# Interface changes in a nanobody designed against RecX

The target was the regulatory protein RecX from Veillonellaceae. The nanobody was directed at a site made of helices and adjoining loops.

Target sequence: MDYREAYEKALQLLNVRFLSEGELKAKLRRRGVDDDVLKDVVAALEGEHFLDDQRLARDVYRYYARKGQYGHLYIVNRLRRRCLPVPEDVERPDEYALAGNLVKRKFSYRADEARKAARFLQYRGFSPSVIRDVLEDFTVH

Starting nanobody: QVQLQESGGGLVQAGGSLRLSCAASGSIISIYPMTWYRQAPGKQREWVATMFPRGQTRYASSVEGRFTLSRDNAKNTVYLQMNSLKPEDTAVYYCNLLRGAKHYWGQGTQVTVSS

A model of the two together, with the target as the first chain:
Amino acid sequence: MDYREAYEKALQLLNVRFLSEGELKAKLRRRGVDDDVLKDVVAALEGEHFLDDQRLARDVYRYYARKGQYGHLYIVNRLRRRCLPVPEDVERPDEYALAGNLVKRKFSYRADEARKAARFLQYRGFSPSVIRDVLEDFTVH
Amino acid sequence: QVQLQESGGGLVQAGGSLRLSCAASGSIISIYPMTWYRQAPGKQREWVATMFPRGQTRYASSVEGRFTLSRDNAKNTVYLQMNSLKPEDTAVYYCNLLRGAKHYWGQGTQVTVSS
């Protein structure tokens, strides 16, 4: 596949949804595009603003942060799965307030529920220090 | 054949507003990326904003928050609403349609912002 054919295919893929550079490269490699051609197509698309990993990363981060159910580490994992950087210029979730609210809705603050609550928060990507602080309420008498 | 006609340029004082239009013929605008570029005398052409086929928009950092893209698919026309204009926005503004790895350009419309 020559440069023009690869460029046209890339635009077709981007017409379906925004992609990271890494995602687009993977899709074009599966279609037999050589690395030299890939480099040139990616450079052109970046220069024309059809690829913008920093902007896409901010959009994805904000999407998950707005759901109100995830800590920073969850969102970082979602970004990495899409070959995206972690953006520096986004508002991070208030993890203590959010984790506290989630636990309040799902658990009774009994000592025997603390392990389940910890796993629940860990799965949602809350930091270890936040999890520890929220769970202190489970053992207070 | 694809033809693009820009309009709506003119002279305006700083802080003012203009709305640019780009009417297309020979292609449906809603299924291809539509981009505004601008070029000031002696400078390289600069990306301003892109309307993606699915309706999402992206803006250069220098214009974000001040410029807004929209489109009217029935008129096959894309619009650039330019608010809070600054002298540094002075340029010829070009509409671009990208189809089949080919860029189609309009003739440009002059925007002049006086201080």
């Amino acid at each position: 596949m020559d440069y023009r054919e690869a460029y046209e295919k890339a635009l077709q893929l981007l017409n379906v949804r925004f992609l990271s550079e890494g995602e687009l490269k993977a899709k074009l490699r599966r279609r037999g595009v050589d690395d030299d051609v890939l480099k040139d197509v990616v450079a052109a698309l970046e220069g024309e603003h059809f690829l913008d990993d920093q902007r896409l990363a901010r959009d994805v981060y904000r999407y998950y942060a707005r759901k109100g159910q995830y800590g920073h580490l969850y969102i970082v994992n979602r970004l990495r799965r899409r070959c995206l950087p972690v953006p520096e210029d986004v508002e991070r979730p208030d993890e203590y307030a959010l984790a506290g609210n989630l636990v309040k809705r799902k658990f009774s603050y009994r000592a025997d529920e603390a392990r389940k609550a910890a796993r629940f928060l860990q799965y949602r990507g809350f930091s270890p220090s936040v999890i520890r602080d929220v769970l202190e309420d489970f053992t207070v008498h | 054949q694809v033809q693009l006609q820009e309009s709506g340029g003119g002279l305006v004082q700083a802080g003012g507003s203009l709305r640019l239009s780009c009417a297309a013929s020979g292609s449906i605008i809603s299924i291809y990326p539509m981009t505004w570029y601008r070029q000031a005398p002696g400078k390289q052409r600069e990306w301003v904003a892109t309307m993606f086929p699915r309706g999402q928009t992206r803006y250069a950092s220098s214009v974000e928050g001040r410029f807004t893209l929209s489109r009217d698919n029935a008129k096959n026309t894309v619009y650039l609403q330019m608010n809070s204009l600054k002298p540094e926005d002075t340029a010829v503004y070009y509409c671009n349609l990208l189809r089949g790895a080919k860029h189609y350009w309009g003739q440009g419309t002059q925007v002049t912002v006086s201080s």

All structures and outcomes described here came from model predictions rather than experiments. Residues are numbered sequentially along each chain, not by an antibody scheme.

Initially, the nanobody's CDR2 lay against target N15, V16, F18, F50 and R55, while CDR3 met target Y7, L11, E48 and F50. CDR1 and the framework also contributed. Each design below was made from, and compared with, the best one so far, called the working design.

## 1. F52V and R54N

Binder F52 had rested against target F18 and F50, and its CDR2 neighbour R54 against target V16. The changed design was a better predicted binder and became the working design.

V52 kept only the contact with target F50, while N54 hydrogen-bonded to the backbone of target N15. Binder T50 now touched target F50, and binder R58 bonded to that residue's backbone. The smaller side chains may have let CDR2 settle closer.

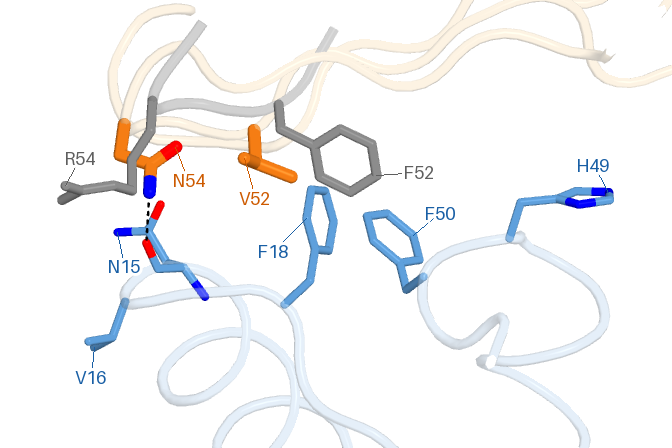
F52V and R54N near target N15, V16, F18 and F50, with old side chains gray, new ones orange and target residues blue. Only one of the repeated predictions is pictured each time, with dashes for its possible hydrogen bonds; the description keeps to bonds found in a majority of the models.

## 2. G100Q and H103R

In CDR3, G100 had grazed target E8, and H103 had hydrogen-bonded to target E48. This design came out far behind in the prediction. It could not be placed reliably, so its contacts were unknown. Losing a flexible glycine or accommodating longer side chains may have disturbed the loop.

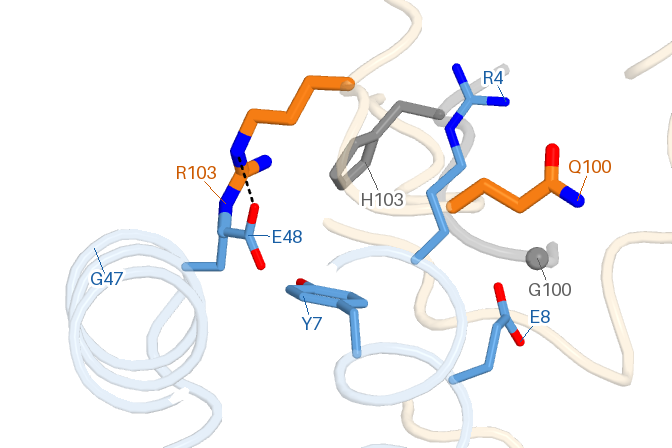
H103R and G100Q beside target R4, Y7, E8 and E48.

## 3. R58H and L98F

R58 in CDR2 had lain against target F18 and R55 and hydrogen-bonded to the target backbone at H49 and F50. L98 in CDR3 had nestled among target Y7, L11 and F50. The modelled interface deteriorated sharply, leaving no dependable arrangement. A rigid ring may have fitted poorly in the leucine's hydrophobic space, although the arginine's loss could also have mattered.

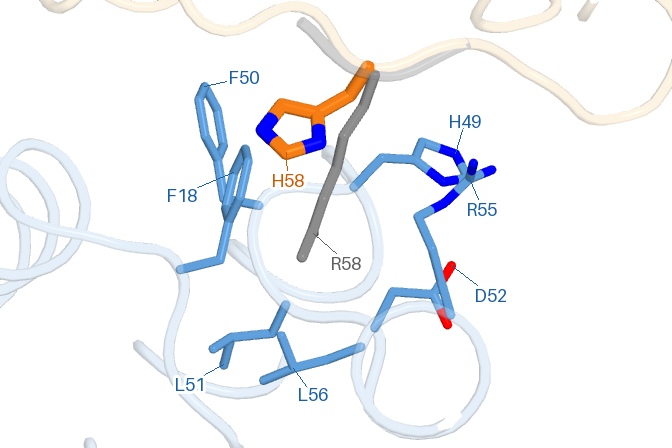
R58H superimposed on the working design's pose, near target F18, H49, F50 and R55.

## 4. P33N and Q56M

P33 in CDR1 had contacted target F50, and Q56 in CDR2 had contacted target F18. The result was a much poorer predicted binder, with an uncertain position on RecX. Polar asparagine plausibly suited the aromatic surface less than proline's compact ring did, but its effect could not be separated from that of Q56M.

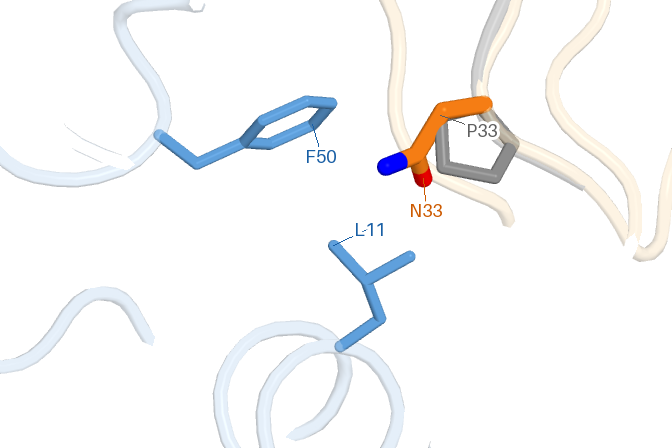
P33N overlaid on the working design's pose, with target L11 and F50.

## 5. R58Y and L98Y

Tyrosine replaced both binder R58, beside target F18 and R55, and binder L98, among target Y7, L11 and F50. The prediction put this design far behind and gave no trustworthy complex. As in design 3, an aromatic ring at position 98 may have been too bulky, here with a hydroxyl to bury as well.

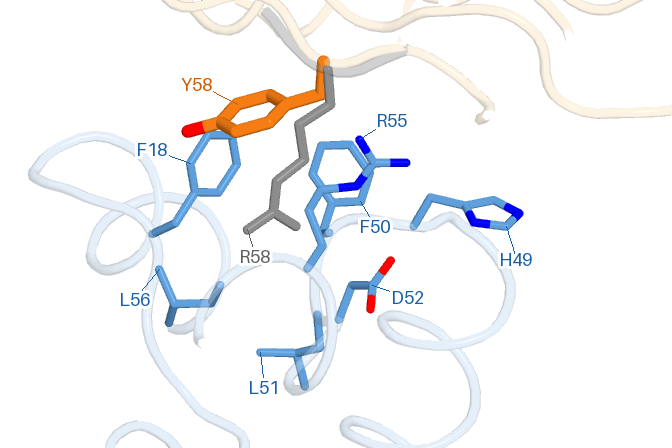
R58Y placed on the working design's pose, among target F18, F50, D52 and R55.

## 6. N54H and A101V

Binder N54 had bonded to the backbone of target N15, and A101 in CDR3 had touched target Y7. The modelled interface held about level, and neither change was kept.

H54 hydrogen-bonded to the backbone of target L14, made a main-chain bond with target N15, and lay along target N15, V16 and R17. V101 reached target R4 as well as Y7. These added contacts brought no evident gain, for reasons the structure did not reveal.

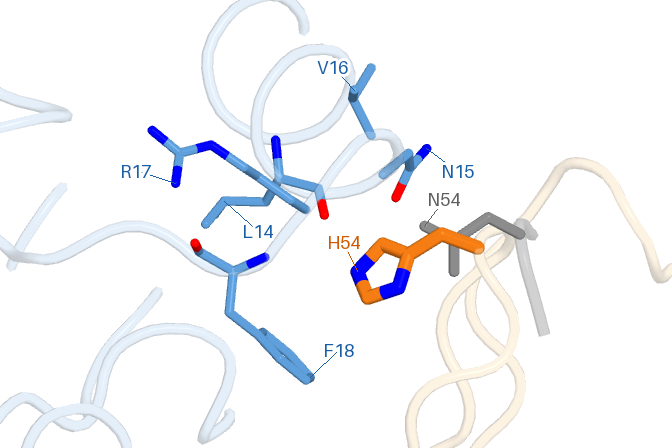
N54H alongside target L14, N15, V16 and R17.

## 7. V52M and A101I

Binder V52 had touched only target F50, and binder A101 only target Y7. With these changes the modelled interface improved greatly, and both entered the working design.

M52 spanned target L14, N15, F18 and F50, while I101 leaned on target R4 and Y7. Binder Q56 also gained contact with target R17 and hydrogen bonds to the target backbone at L14 and F18. Long, flexible methionine probably filled a largely hydrophobic space that valine could not, though neither change was tested alone.

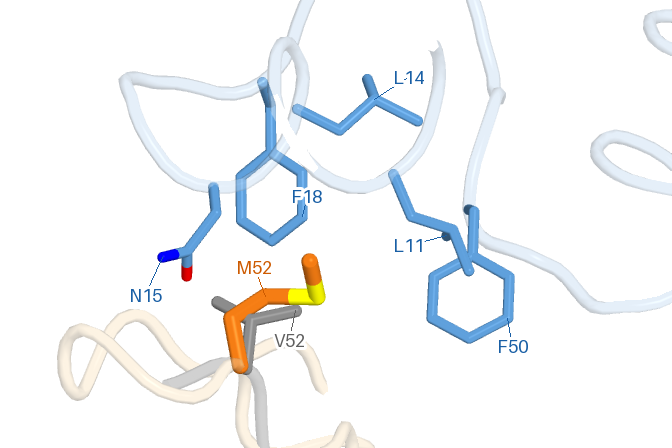
V52M amid target L11, L14, N15, F18 and F50.

## 8. R58F and I101N

Binder R58 had contacted target F18 and the similarly charged R55, while binder I101 had met target R4 and Y7. Predicted binding was essentially unchanged, so the working design stood.

F58 retained the arginine's partners, and N101 kept only target Y7. Binder M52 lost target F18, and binder Q56 lost target L14 and R17. Relief of charge repulsion may have offset these losses.

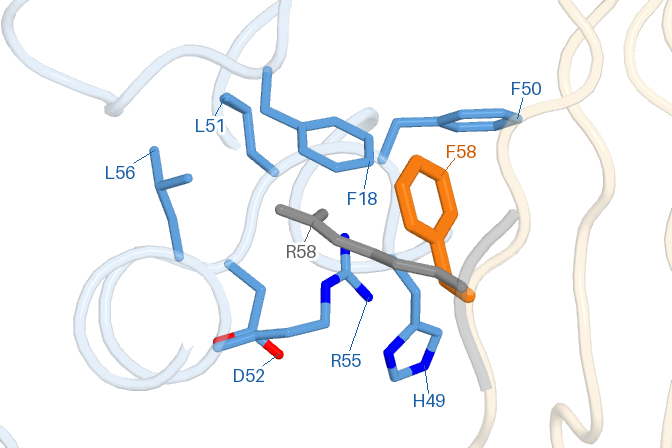
R58F with target F18, F50 and R55.

## 9. P53I and Q56I

Within CDR2, P53 had sat against target N15. Binder Q56 had touched target R17 and F18 and bonded to the target backbone at L14 and F18. This was a far poorer predicted binder, for which no reliable placement emerged. Isoleucine could supply neither glutamine's side-chain hydrogen bonds nor proline's backbone restraint, and either loss might have unsettled the loop.

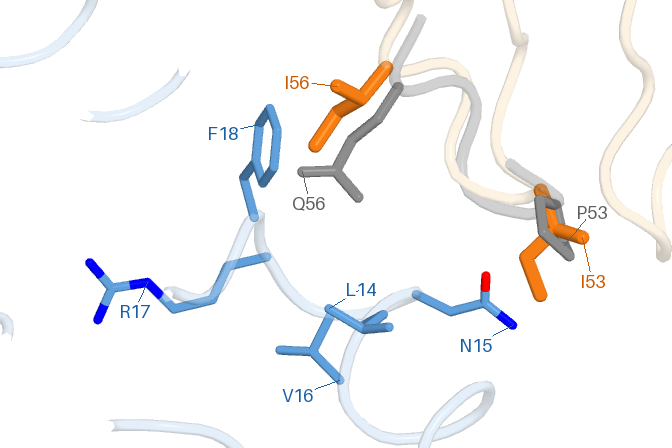
Q56I and P53I next to target L14, N15, R17 and F18.

## 10. R58K and L98T

Binder R58 had adjoined target F18 and R55, and binder L98 had occupied the patch formed by target Y7, L11 and F50. In the prediction the design fell far behind, with its docking unresolved. Since lysine preserved the charge, the likelier cause was threonine, perhaps too short and polar to stand in for leucine.

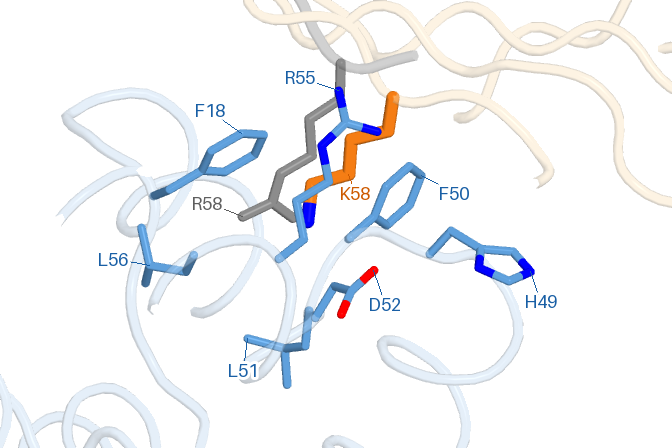
R58K mapped onto the working design's pose, near target F18, D52 and R55.

## 11. R58M and H103A

These changes replaced binder R58, against target F18 and R55, and binder H103, which had touched and hydrogen-bonded to target E48. The design came out about even in the prediction and was not carried forward.

M58 contacted target F18, F50 and R55, whereas A103 had no persistent partner. Binder Q56 lost its bonds to the target backbone and its contact with target R17. The polar contacts of Q56 and H103 thus appeared dispensable here, possibly because methionine compensated.

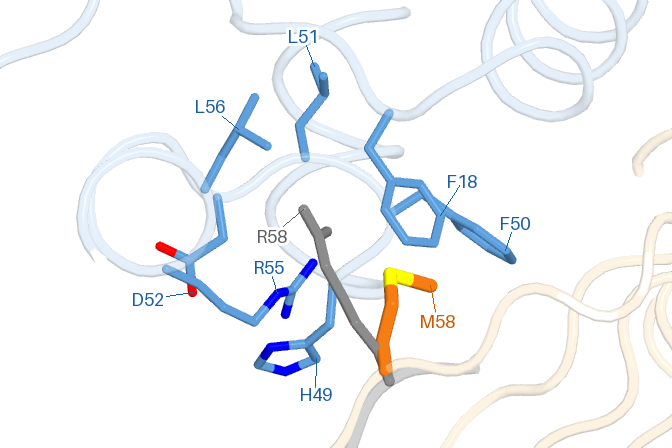
R58M beside target F18, F50 and R55.

## 12. R58Y and L98Y

The changes of design 5 recurred, now alongside binder M52 and I101. Beforehand, R58 had still met target F18 and R55, and L98 target Y7, L11 and F50. Again the modelled interface deteriorated severely, and no credible pose was found. Because an aromatic ring at position 58 had been tolerated in design 8, suspicion fell mainly on L98Y.

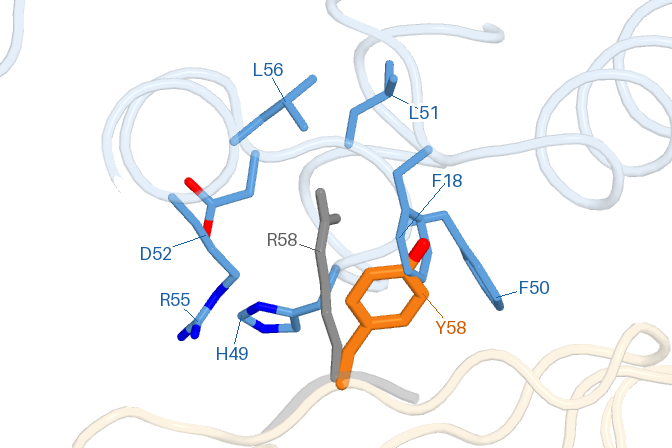
R58Y superimposed on the working design's pose, with target F18, H49, F50 and R55.

## 13. N54G and I101A

Binder N54 had engaged target N15 through packing and hydrogen bonds, and binder I101 had covered target R4 and Y7. This design was a poorer predicted binder.

G54 kept only a main-chain bond to target N15, and A101 touched only target Y7. Binder Q56 exchanged its backbone partner at target L14 for N15, and the backbone of binder G100 bonded to target R4. These adjustments apparently did not make up for reduced packing and a more flexible CDR2.

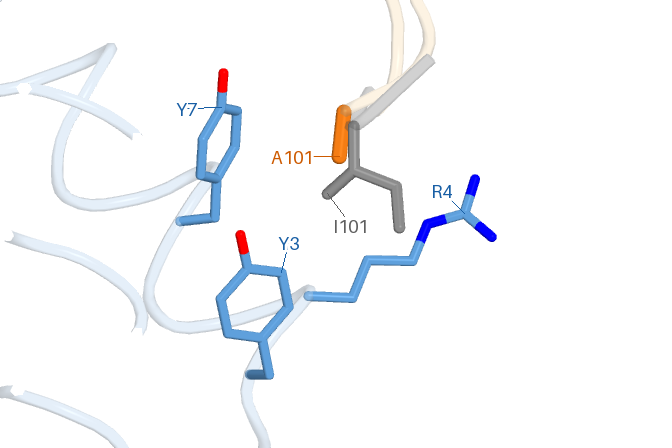
I101A near target Y3, R4 and Y7.

## 14. T57V and I101R

T57 in CDR2 had only brushed target F18, while binder I101 had rested on target R4 and Y7. The prediction placed the design far behind.

V57 made no lasting contact, and R101 lay against target Y3, R4 and Y7. The contacts did not explain so large a decline. Positive charge near target R4, or the loss of threonine's hydroxyl, may have contributed.

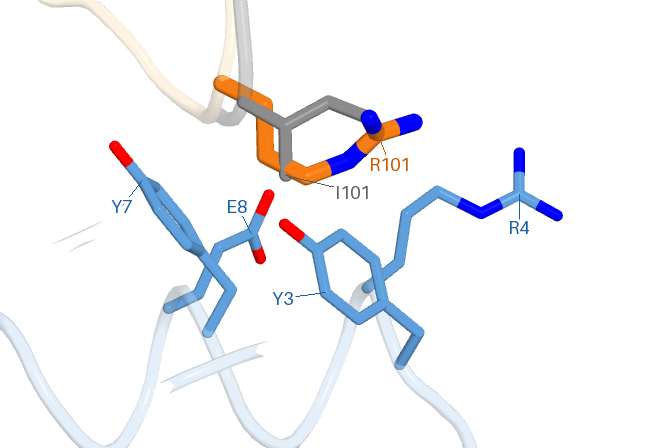
I101R with target Y3, R4, Y7 and E8.

## 15. M52R and R58K

Binder M52 had bridged target L14, N15, F18 and F50, and binder R58 had flanked target F18 and R55. The design was a much poorer predicted binder and lacked a well-defined pose. Burying a charge among hydrophobic residues at position 52 seemed the likeliest cause, although R58K was never tested alone.

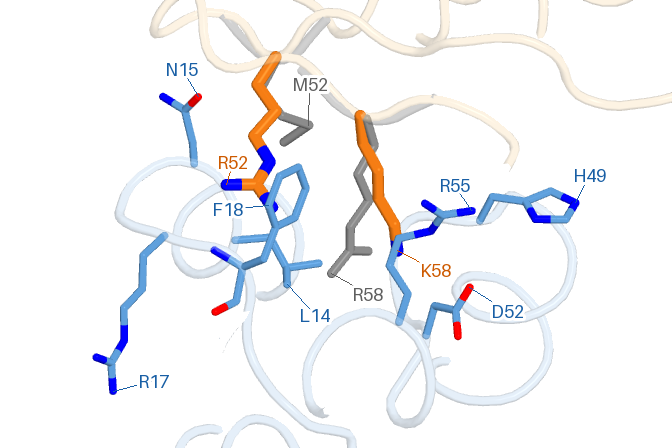
R58K and M52R overlaid on the working design's pose, near target L14, N15, F18 and R55.

## The resulting design and the preferences of the site

Design 7 was the best overall and a far better predicted binder than the start, with a confidently modelled interface. Its net changes were F52M (by way of valine), R54N and A101I.

Final nanobody: QVQLQESGGGLVQAGGSLRLSCAASGSIISIYPMTWYRQAPGKQREWVATMMPNGQTRYASSVEGRFTLSRDNAKNTVYLQMNSLKPEDTAVYYCNLLRGIKHYWGQGTQVTVSS

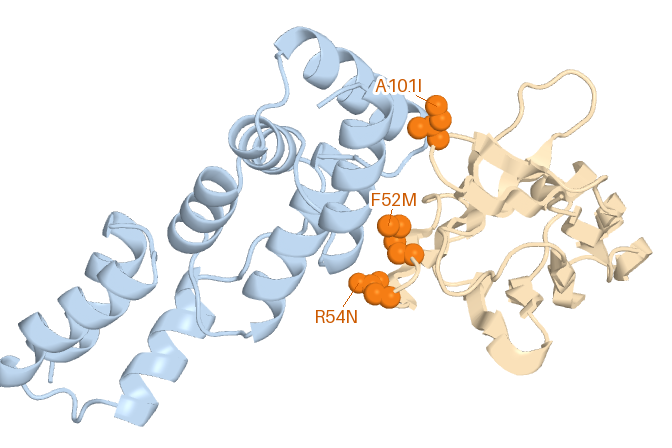
The whole final complex, with the target pale blue, the binder pale orange and side chains that differ from the start as orange spheres.

The predictions favored nonpolar coverage of target Y7, L11, F18 and F50, with flexible methionine at binder position 52 and leucine at 98. Beside these, the favored design had asparagine at 54 and glutamine at 56 bonding to the target backbone, prolines at 33 and 53, and isoleucine at 101 against target R4 and Y7. Binder W47, Y59 and E64 held target R55 through packing, a backbone hydrogen bond and a salt bridge, respectively, but were never varied.

Some positions appeared more permissive: in particular pairings, the binder tolerated histidine at 54, phenylalanine or methionine at 58, asparagine at 101 and alanine at 103. Because changes always came in pairs, individual preferences remained inferences. With that caution, the predictions argued against aromatic or small polar residues at 98, arginine at 52 or 101, trimming 54 and 101 together, hydrophobic replacements at 56, and replacing binder P33, P53 or G100.